# Reshaping a minibinder against an actinomycete polyketide cyclase

The surface this binder covers is a helix and its neighbouring loops. The helix begins with exposed hydrophobic side chains and continues into charged ones, while the loops offer a mixture of greasy, polar and basic groups. It belongs to an Actinomycetes protein of the polyketide cyclase / dehydrase and lipid transport family.

Target sequence: MTTTFENTVEIGRSRGEVFSYLAELGNLPAWNYAIKRTVRHSPGPVGVGTLYIQERSLPRPMTEELTVTAFEPDSLLRVSGGFGPYTGSSTYELTSAGDGGTLLRNTIELEPQGILSALAAIATRKVKSAVAENLLVLKKILES

The binder has 66 residues and meets this surface with two helices.

Starting design: SKEEDDEDIATIKKYQIGTIDLIIILIFNPPGSLTEEERIEKIKESFFNLILLKDLLTVVIYLKNR

Co-folded model of the target and the binder:
Amino acid sequence: MTTTFENTVEIGRSRGEVFSYLAELGNLPAWNYAIKRTVRHSPGPVGVGTLYIQERSLPRPMTEELTVTAFEPDSLLRVSGGFGPYTGSSTYELTSAGDGGTLLRNTIELEPQGILSALAAIATRKVKSAVAENLLVLKKILES
Amino acid sequence: SKEEDDEDIATIKKYQIGTIDLIIILIFNPPGSLTEEERIEKIKESFFNLILLKDLLTVVIYLKNR
């Protein structure tokens, strides 16, 4: 059973500025409270197939792999792999907003494991809320 | 809301208790229809579920207290 949800945020910076910061996944600890470190483990410029090893602190210490599965500069980034006790993907779509800003749409698709399927409503609600808070921190960083 | 978070916490704890009760049954009074292999696999699954419930509880408590 796949769970899908989306959050949006408007950031008062250009798509190039937003995409450049967002696509550098090493920045994740600065704006995602659950992430301790994300390190690239494949050579060459970032693009489809780029591999990262990620260490998270919440819900507990764990290591996961992420792969870039879609990459269109200034427009689209999808990262797929581990998501704590889930697997899934996070897709970021950037479009221009008024006054040179960016509308960021983040769509997350998750596959729950074990008993999390029975508690899907709680888990989805909490994960969506946590992601929305992270996007507000991202906005604050970019607009600072 | 705080009320919704408190209800979510109570629900998660209820599942934790039920999972612990199942483990106790599987160890001390397993259904006669289970093979030893099936019993061991159900015990492993139940411990995995406890890890997942603790993970969810940790996130709910963290978000409640922010």

All structures and effects here are computed, by modelling the complexes and comparing their interfaces, and none is measured. Each mutant is judged against the parent, meaning the best design so far. Replacements are always in the binder.

## p.Leu53Phe

What happens when a leucine in helix 2 becomes aromatic? The replacement is expected to reduce affinity. Leu53 rests against target Ile115, and phenylalanine reaches Leu119 as well. But the binder's Asn49 loses its hydrogen bond to the Ile115 backbone, Tyr15 leaves Ile115, and Leu52 shifts from target Gln113 toward Ile115. The ring seems to buy its extra contact by unsettling its neighbours.

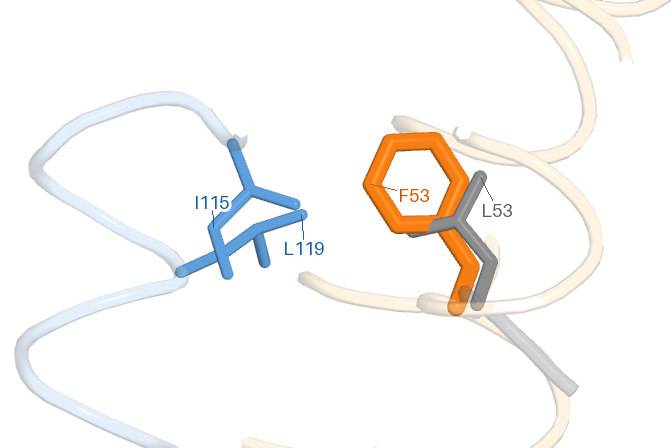
Close-up of p.Leu53Phe with target Ile115 and Leu119, showing the old side chain in gray, the new one in orange and target residues in blue. The close-ups each come from a single predicted structure, whose polar contacts are dashed; some don't hold up in repeat predictions, and the text doesn't count them.

## p.Ile12Ala

Can an isoleucine in helix 1 be trimmed to alanine? Computed binding goes down sharply. Ile12 only grazes target Leu119 and Ile122, yet the mutant cannot be placed reliably on the target. Such light contact hardly explains the loss; the isoleucine may also brace the binder's own helices.

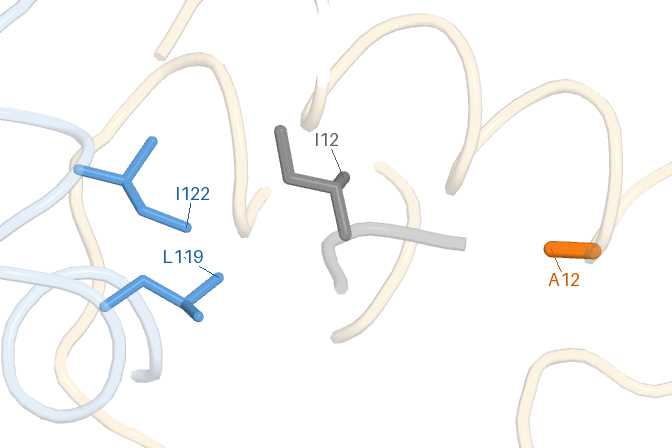
p.Ile12Ala laid onto the parent's pose, beside target Leu119 and Ile122.

## p.Asp8Tyr

How does tyrosine fare in place of an aspartate one turn earlier? The predicted effect is strongly negative. Asp8 lies against target Ile122 and Lys126 and forms salt bridges with Arg125 and Lys126. The mutant has no dependable binding mode, plausibly because a bulky neutral ring cannot stand in for a compact carboxylate between positive charges.

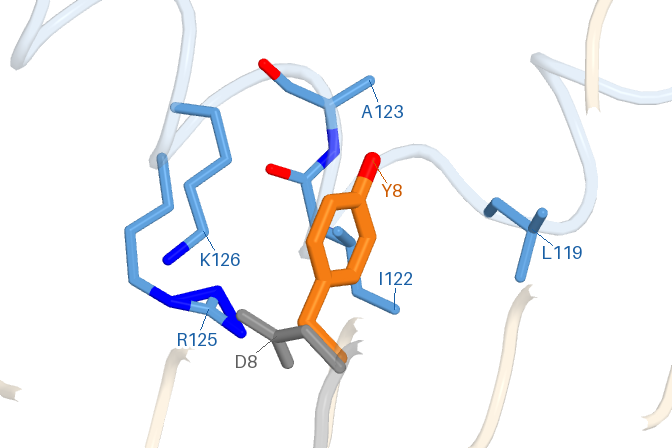
p.Asp8Tyr superimposed on the parent's pose, with target Ile122, Arg125 and Lys126.

## p.Val60Tyr

What does tyrosine do at position 60 of helix 2? Computed binding stays about level. The binder's Val60 touches target Lys126, and the ring extends that contact to Ile122, while the binder's Leu63 meets target Tyr33. In exchange, Asp8 loses its salt bridge to Lys126 and Leu56 slips off Ile122. Gains and losses appear to cancel, so valine stays.

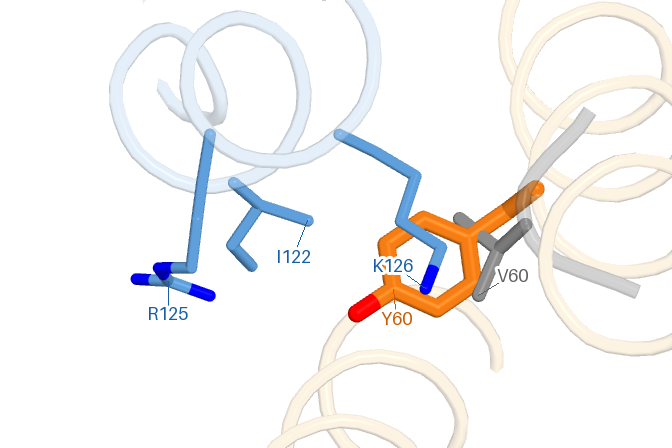
p.Val60Tyr near target Ile122, Arg125 and Lys126.

## p.Asp55His

Can histidine take over from the aspartate midway along helix 2? This mutant is expected to reduce affinity severely. Asp55 sits against target Pro59 and Arg60 in a loop and pairs with the arginine's charge. With histidine, the model finds no convincing arrangement. A mostly neutral imidazole cannot supply that salt bridge, which probably anchors this edge of the interface.

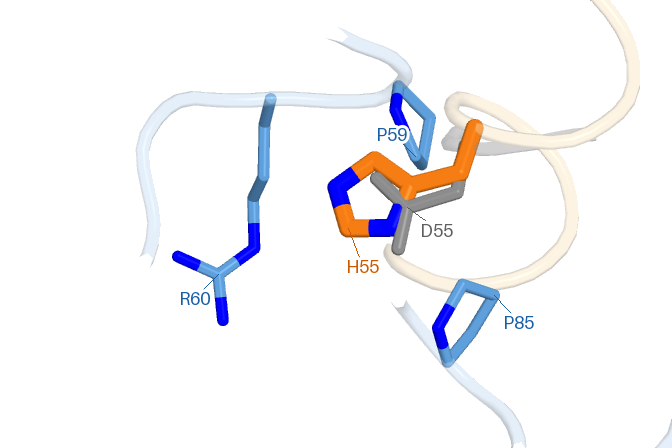
p.Asp55His with target Pro59, Arg60 and Pro85.

## p.Leu63Tyr

What follows from putting tyrosine near the end of helix 2? The predicted effect is roughly neutral. Leu63 contacts target Lys126 and Ala130. Tyrosine keeps Ala130 but trades Lys126 for packing and a hydrogen bond with target Tyr33, to which the binder's Arg66 now also hydrogen-bonds. New bonds need not bring a net gain, and the parent is unchanged.

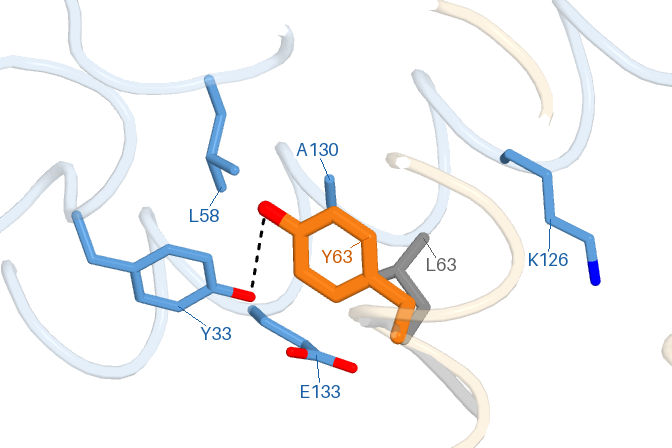
p.Leu63Tyr among target Tyr33, Lys126 and Ala130.

## p.Thr19Trp

Suppose a threonine in helix 1 becomes tryptophan: what then? Computed binding goes down steeply. Thr19 just brushes target Ile115, and the mutant's position on the target is uncertain. The nearby hydrophobic patch might look inviting, but there may be too little room for an indole.

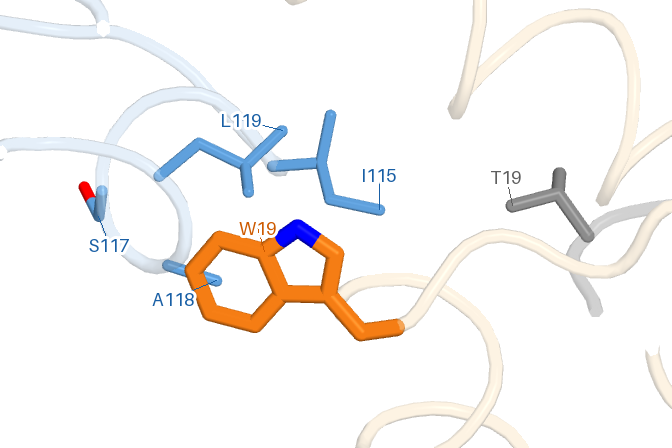
p.Thr19Trp laid onto the parent's pose, near target Ile115, Ala118 and Leu119.

## p.Leu52Phe

How does phenylalanine do at position 52 of helix 2? It is expected to reduce affinity greatly. Leu52 nestles against target Gln113, Gly114 and Leu116, where a loop enters the helix. No reliable complex emerges for the mutant. Both side chains are hydrophobic, so the likely difficulty is fitting a broad, rigid ring into this corner.

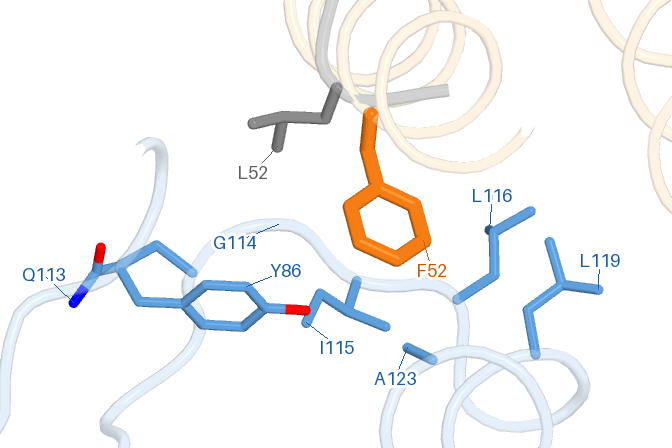
p.Leu52Phe beside target Gln113, Gly114 and Leu116.

## p.Glu4Phe

What if the glutamate near the start of helix 1 becomes phenylalanine? The predicted effect is negative, and large. Glu4 lies along target Arg125 and forms a salt bridge with it. An aromatic ring can in principle stack on arginine, but this mutant finds no trustworthy placement, suggesting that the charge matters.

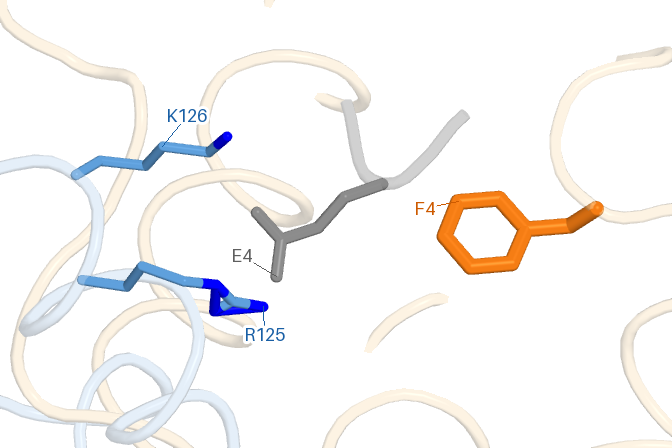
p.Glu4Phe overlaid on the parent's pose, with target Arg125 and Lys126.

## p.Glu4Ile

And isoleucine at the same position? Computed binding again goes down a long way. Isoleucine could offer packing to target Arg125, but it cannot reproduce glutamate's salt bridge, and the complex is again poorly defined. Aromatic bulk alone is therefore unlikely to explain the phenylalanine result.

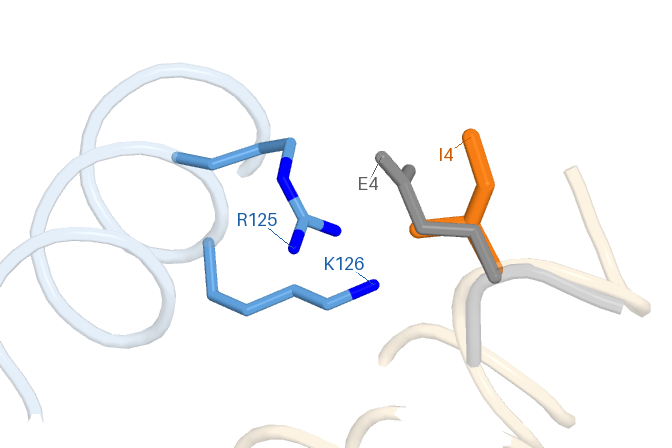
p.Glu4Ile next to target Arg125 and Lys126.

## p.Tyr15Val

What comes of shrinking a tyrosine in helix 1 to valine? Affinity is expected to change little. Tyr15 spreads over target Ile115, Ala118 and Leu119, whereas valine reaches only Ile115. The ring's wider coverage apparently adds little, a reminder that contact area is an imperfect guide. With no gain from the change, tyrosine remains.

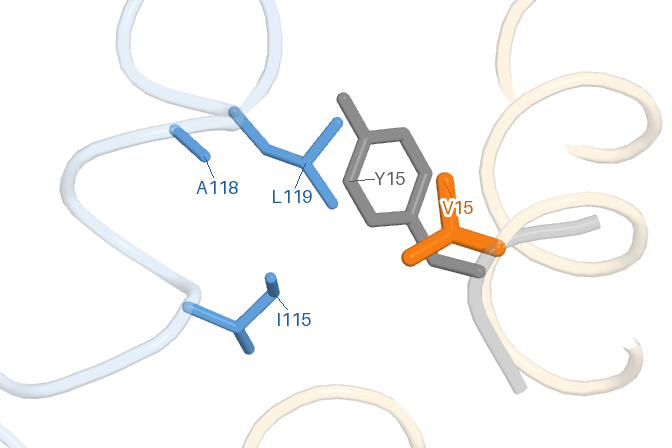
p.Tyr15Val with target Ile115, Ala118 and Leu119.

## p.Glu4Tyr

How does position 4 respond to tyrosine? The predicted effect is heavily negative. Its hydroxyl could accept a hydrogen bond from target Arg125, but it lacks glutamate's charge, and no credible binding mode results. Phenylalanine, isoleucine and tyrosine all remove the carboxylate, the simplest explanation for their shared outcome.

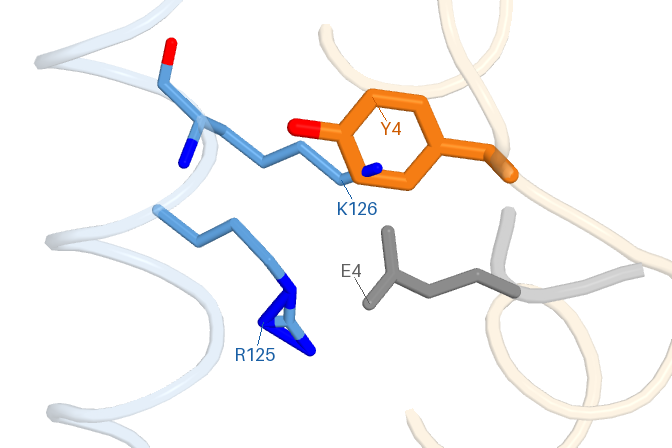
p.Glu4Tyr set onto the parent's pose, with target Arg125 and Lys126.

## p.Lys13Ile

What does isoleucine do in place of a lysine in helix 1? It is expected to enhance affinity, and this mutant becomes the parent. Neither side chain makes lasting contact with the target, so the contacts do not explain the gain. Isoleucine might improve the binder's internal packing, or losing a positive charge might suit a basic target surface.

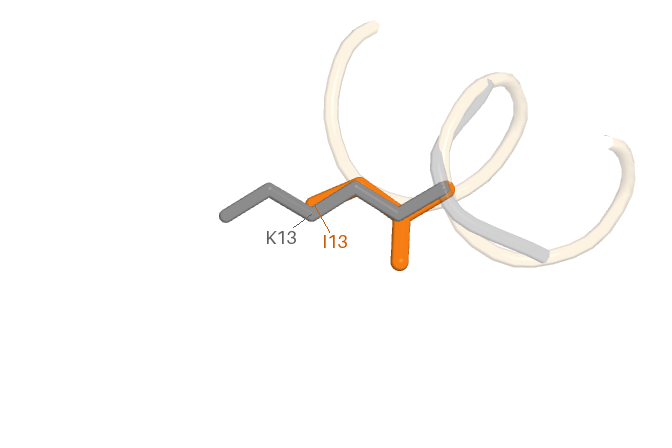
Close-up of p.Lys13Ile, with no target residue near enough to be drawn.

## p.Asp5Tyr

With Ile13 in place, can tyrosine replace the aspartate at position 5? Computed binding goes down. Asp5 forms a salt bridge with target Lys126, while tyrosine merely leans on that lysine. The binder's Glu4 also loses its packing against Arg125. Nonpolar contact seems an incomplete substitute for charge pairing here.

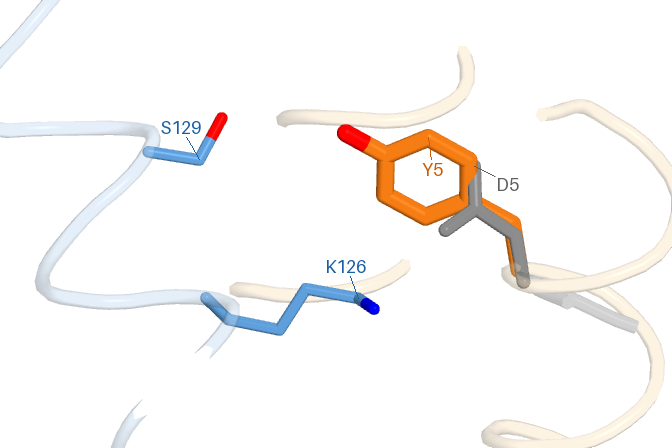
p.Asp5Tyr beside target Lys126 and Ser129.

## p.Phe28Tyr

What is the effect of adding a hydroxyl to the phenylalanine late in helix 1? The replacement is expected to reduce affinity drastically. Phe28 has no persistent contact with the target, yet the mutant lacks a reliable placement. The interface offers no explanation; perhaps the hydroxyl disturbs the binder's own fold.

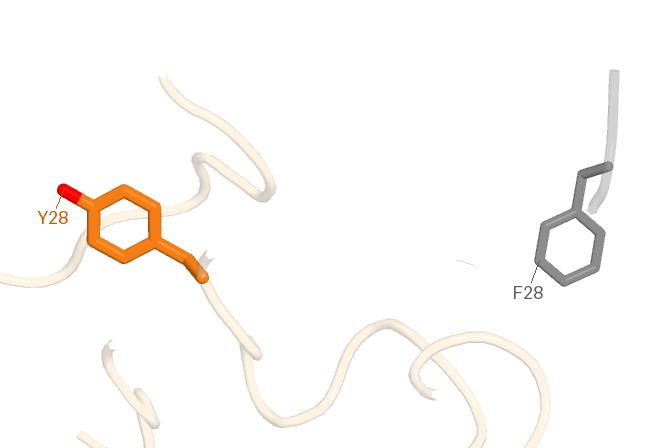
p.Phe28Tyr laid onto the parent's pose, with no target residue close enough to show.

## p.Leu52Val

How does valine fare at position 52? The predicted effect is negative. Valine keeps target Leu116 and touches Ile115, but gives up leucine's contacts with Gln113 and Gly114. Farther along the binder, Leu56 loses target Ile122 and Arg66 loses its packing on Tyr33. With both a larger and a smaller side chain faring worse, leucine's shape appears well matched to this corner.

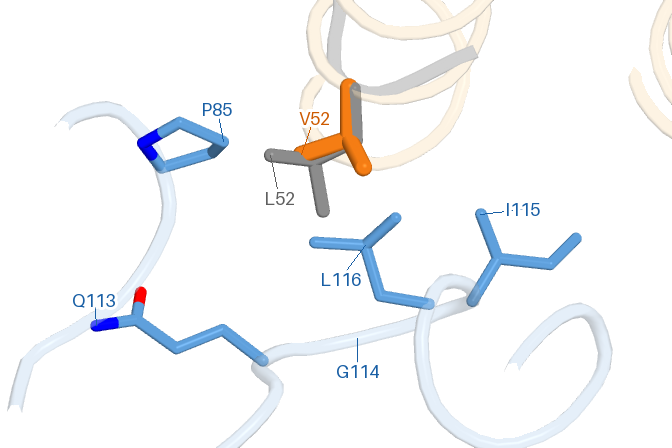
p.Leu52Val with target Gln113, Gly114, Ile115 and Leu116.

## p.Leu63Gln

What happens with glutamine at position 63? Computed binding goes up, and the replacement joins Ile13 in the parent. Glutamine gives up leucine's contact with target Ala130, but stays against Lys126 and hydrogen-bonds to its backbone. The binder's Asp8 loses its packing on that lysine while keeping the salt bridge. Since tyrosine's hydrogen bond to target Tyr33 brought no gain, the benefit probably lies in this particular backbone bond, made without leaving Lys126.

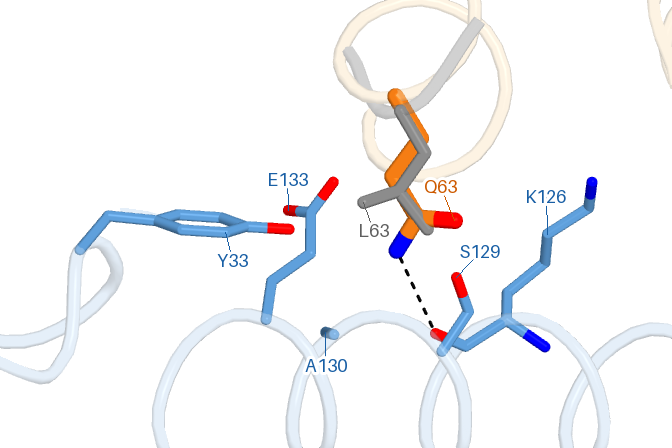
p.Leu63Gln near target Lys126, Ser129 and Ala130.

## p.Phe48Asn

What if a phenylalanine in helix 2 becomes asparagine? Computed binding is essentially unchanged. Phe48 lies against target Gln113, and asparagine hydrogen-bonds to that residue instead. This rim position seems to accept either kind of interaction, and the parent keeps phenylalanine.

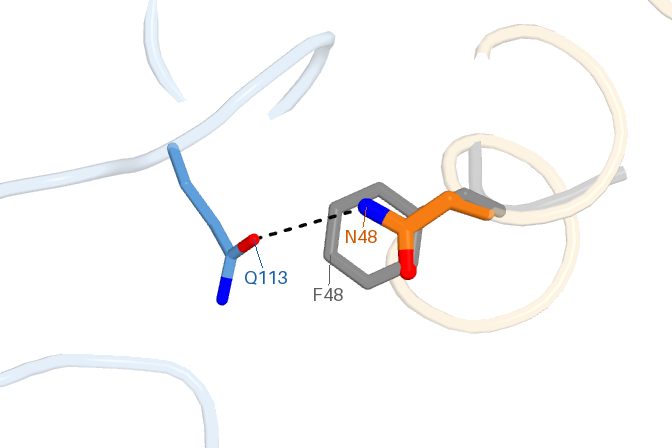
p.Phe48Asn beside target Gln113.

## What this target wants from a binder

The best design overall is p.Lys13Ile/p.Leu63Gln. Its interface is modelled with confidence, and it is expected to enhance affinity greatly over the starting design.

Final design: SKEEDDEDIATIIKYQIGTIDLIIILIFNPPGSLTEEERIEKIKESFFNLILLKDLLTVVIYQKNR

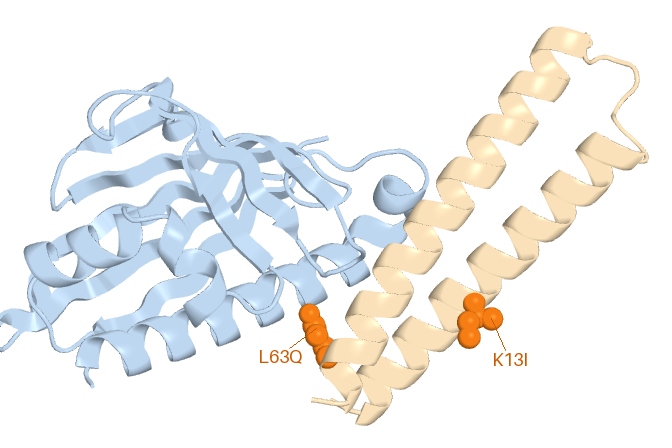
The whole final complex, with the target in pale blue, the binder in pale orange and the side chains of p.Lys13Ile/p.Leu63Gln as orange spheres.

The predictions favor acidic side chains opposite the target's positive charges: Glu4, Asp5 and Asp8 facing Arg125 and Lys126, and Asp55 facing Arg60. Every replacement tried at these positions lowers computed binding, usually by a lot.

For the target's hydrophobic stretch from Ile115 to Ala123, they favor well-fitted aliphatic side chains: isoleucine at binder position 12 and leucine at 52 and 53. The binder's Leu56 also sits on this patch and Asn49 bonds to the Ile115 backbone, though neither is varied. At position 63, the preference is for glutamine, which reaches the backbone of target Lys126. Positions 15, 48 and 60 tolerate the alternatives tried.

Away from the interface, the predictions favor isoleucine at binder position 13 and phenylalanine at 28, for reasons the contacts do not reveal. They argue against removing the carboxylates, shrinking Ile12 or Leu52, and forcing large rings into positions 19, 52 or 53.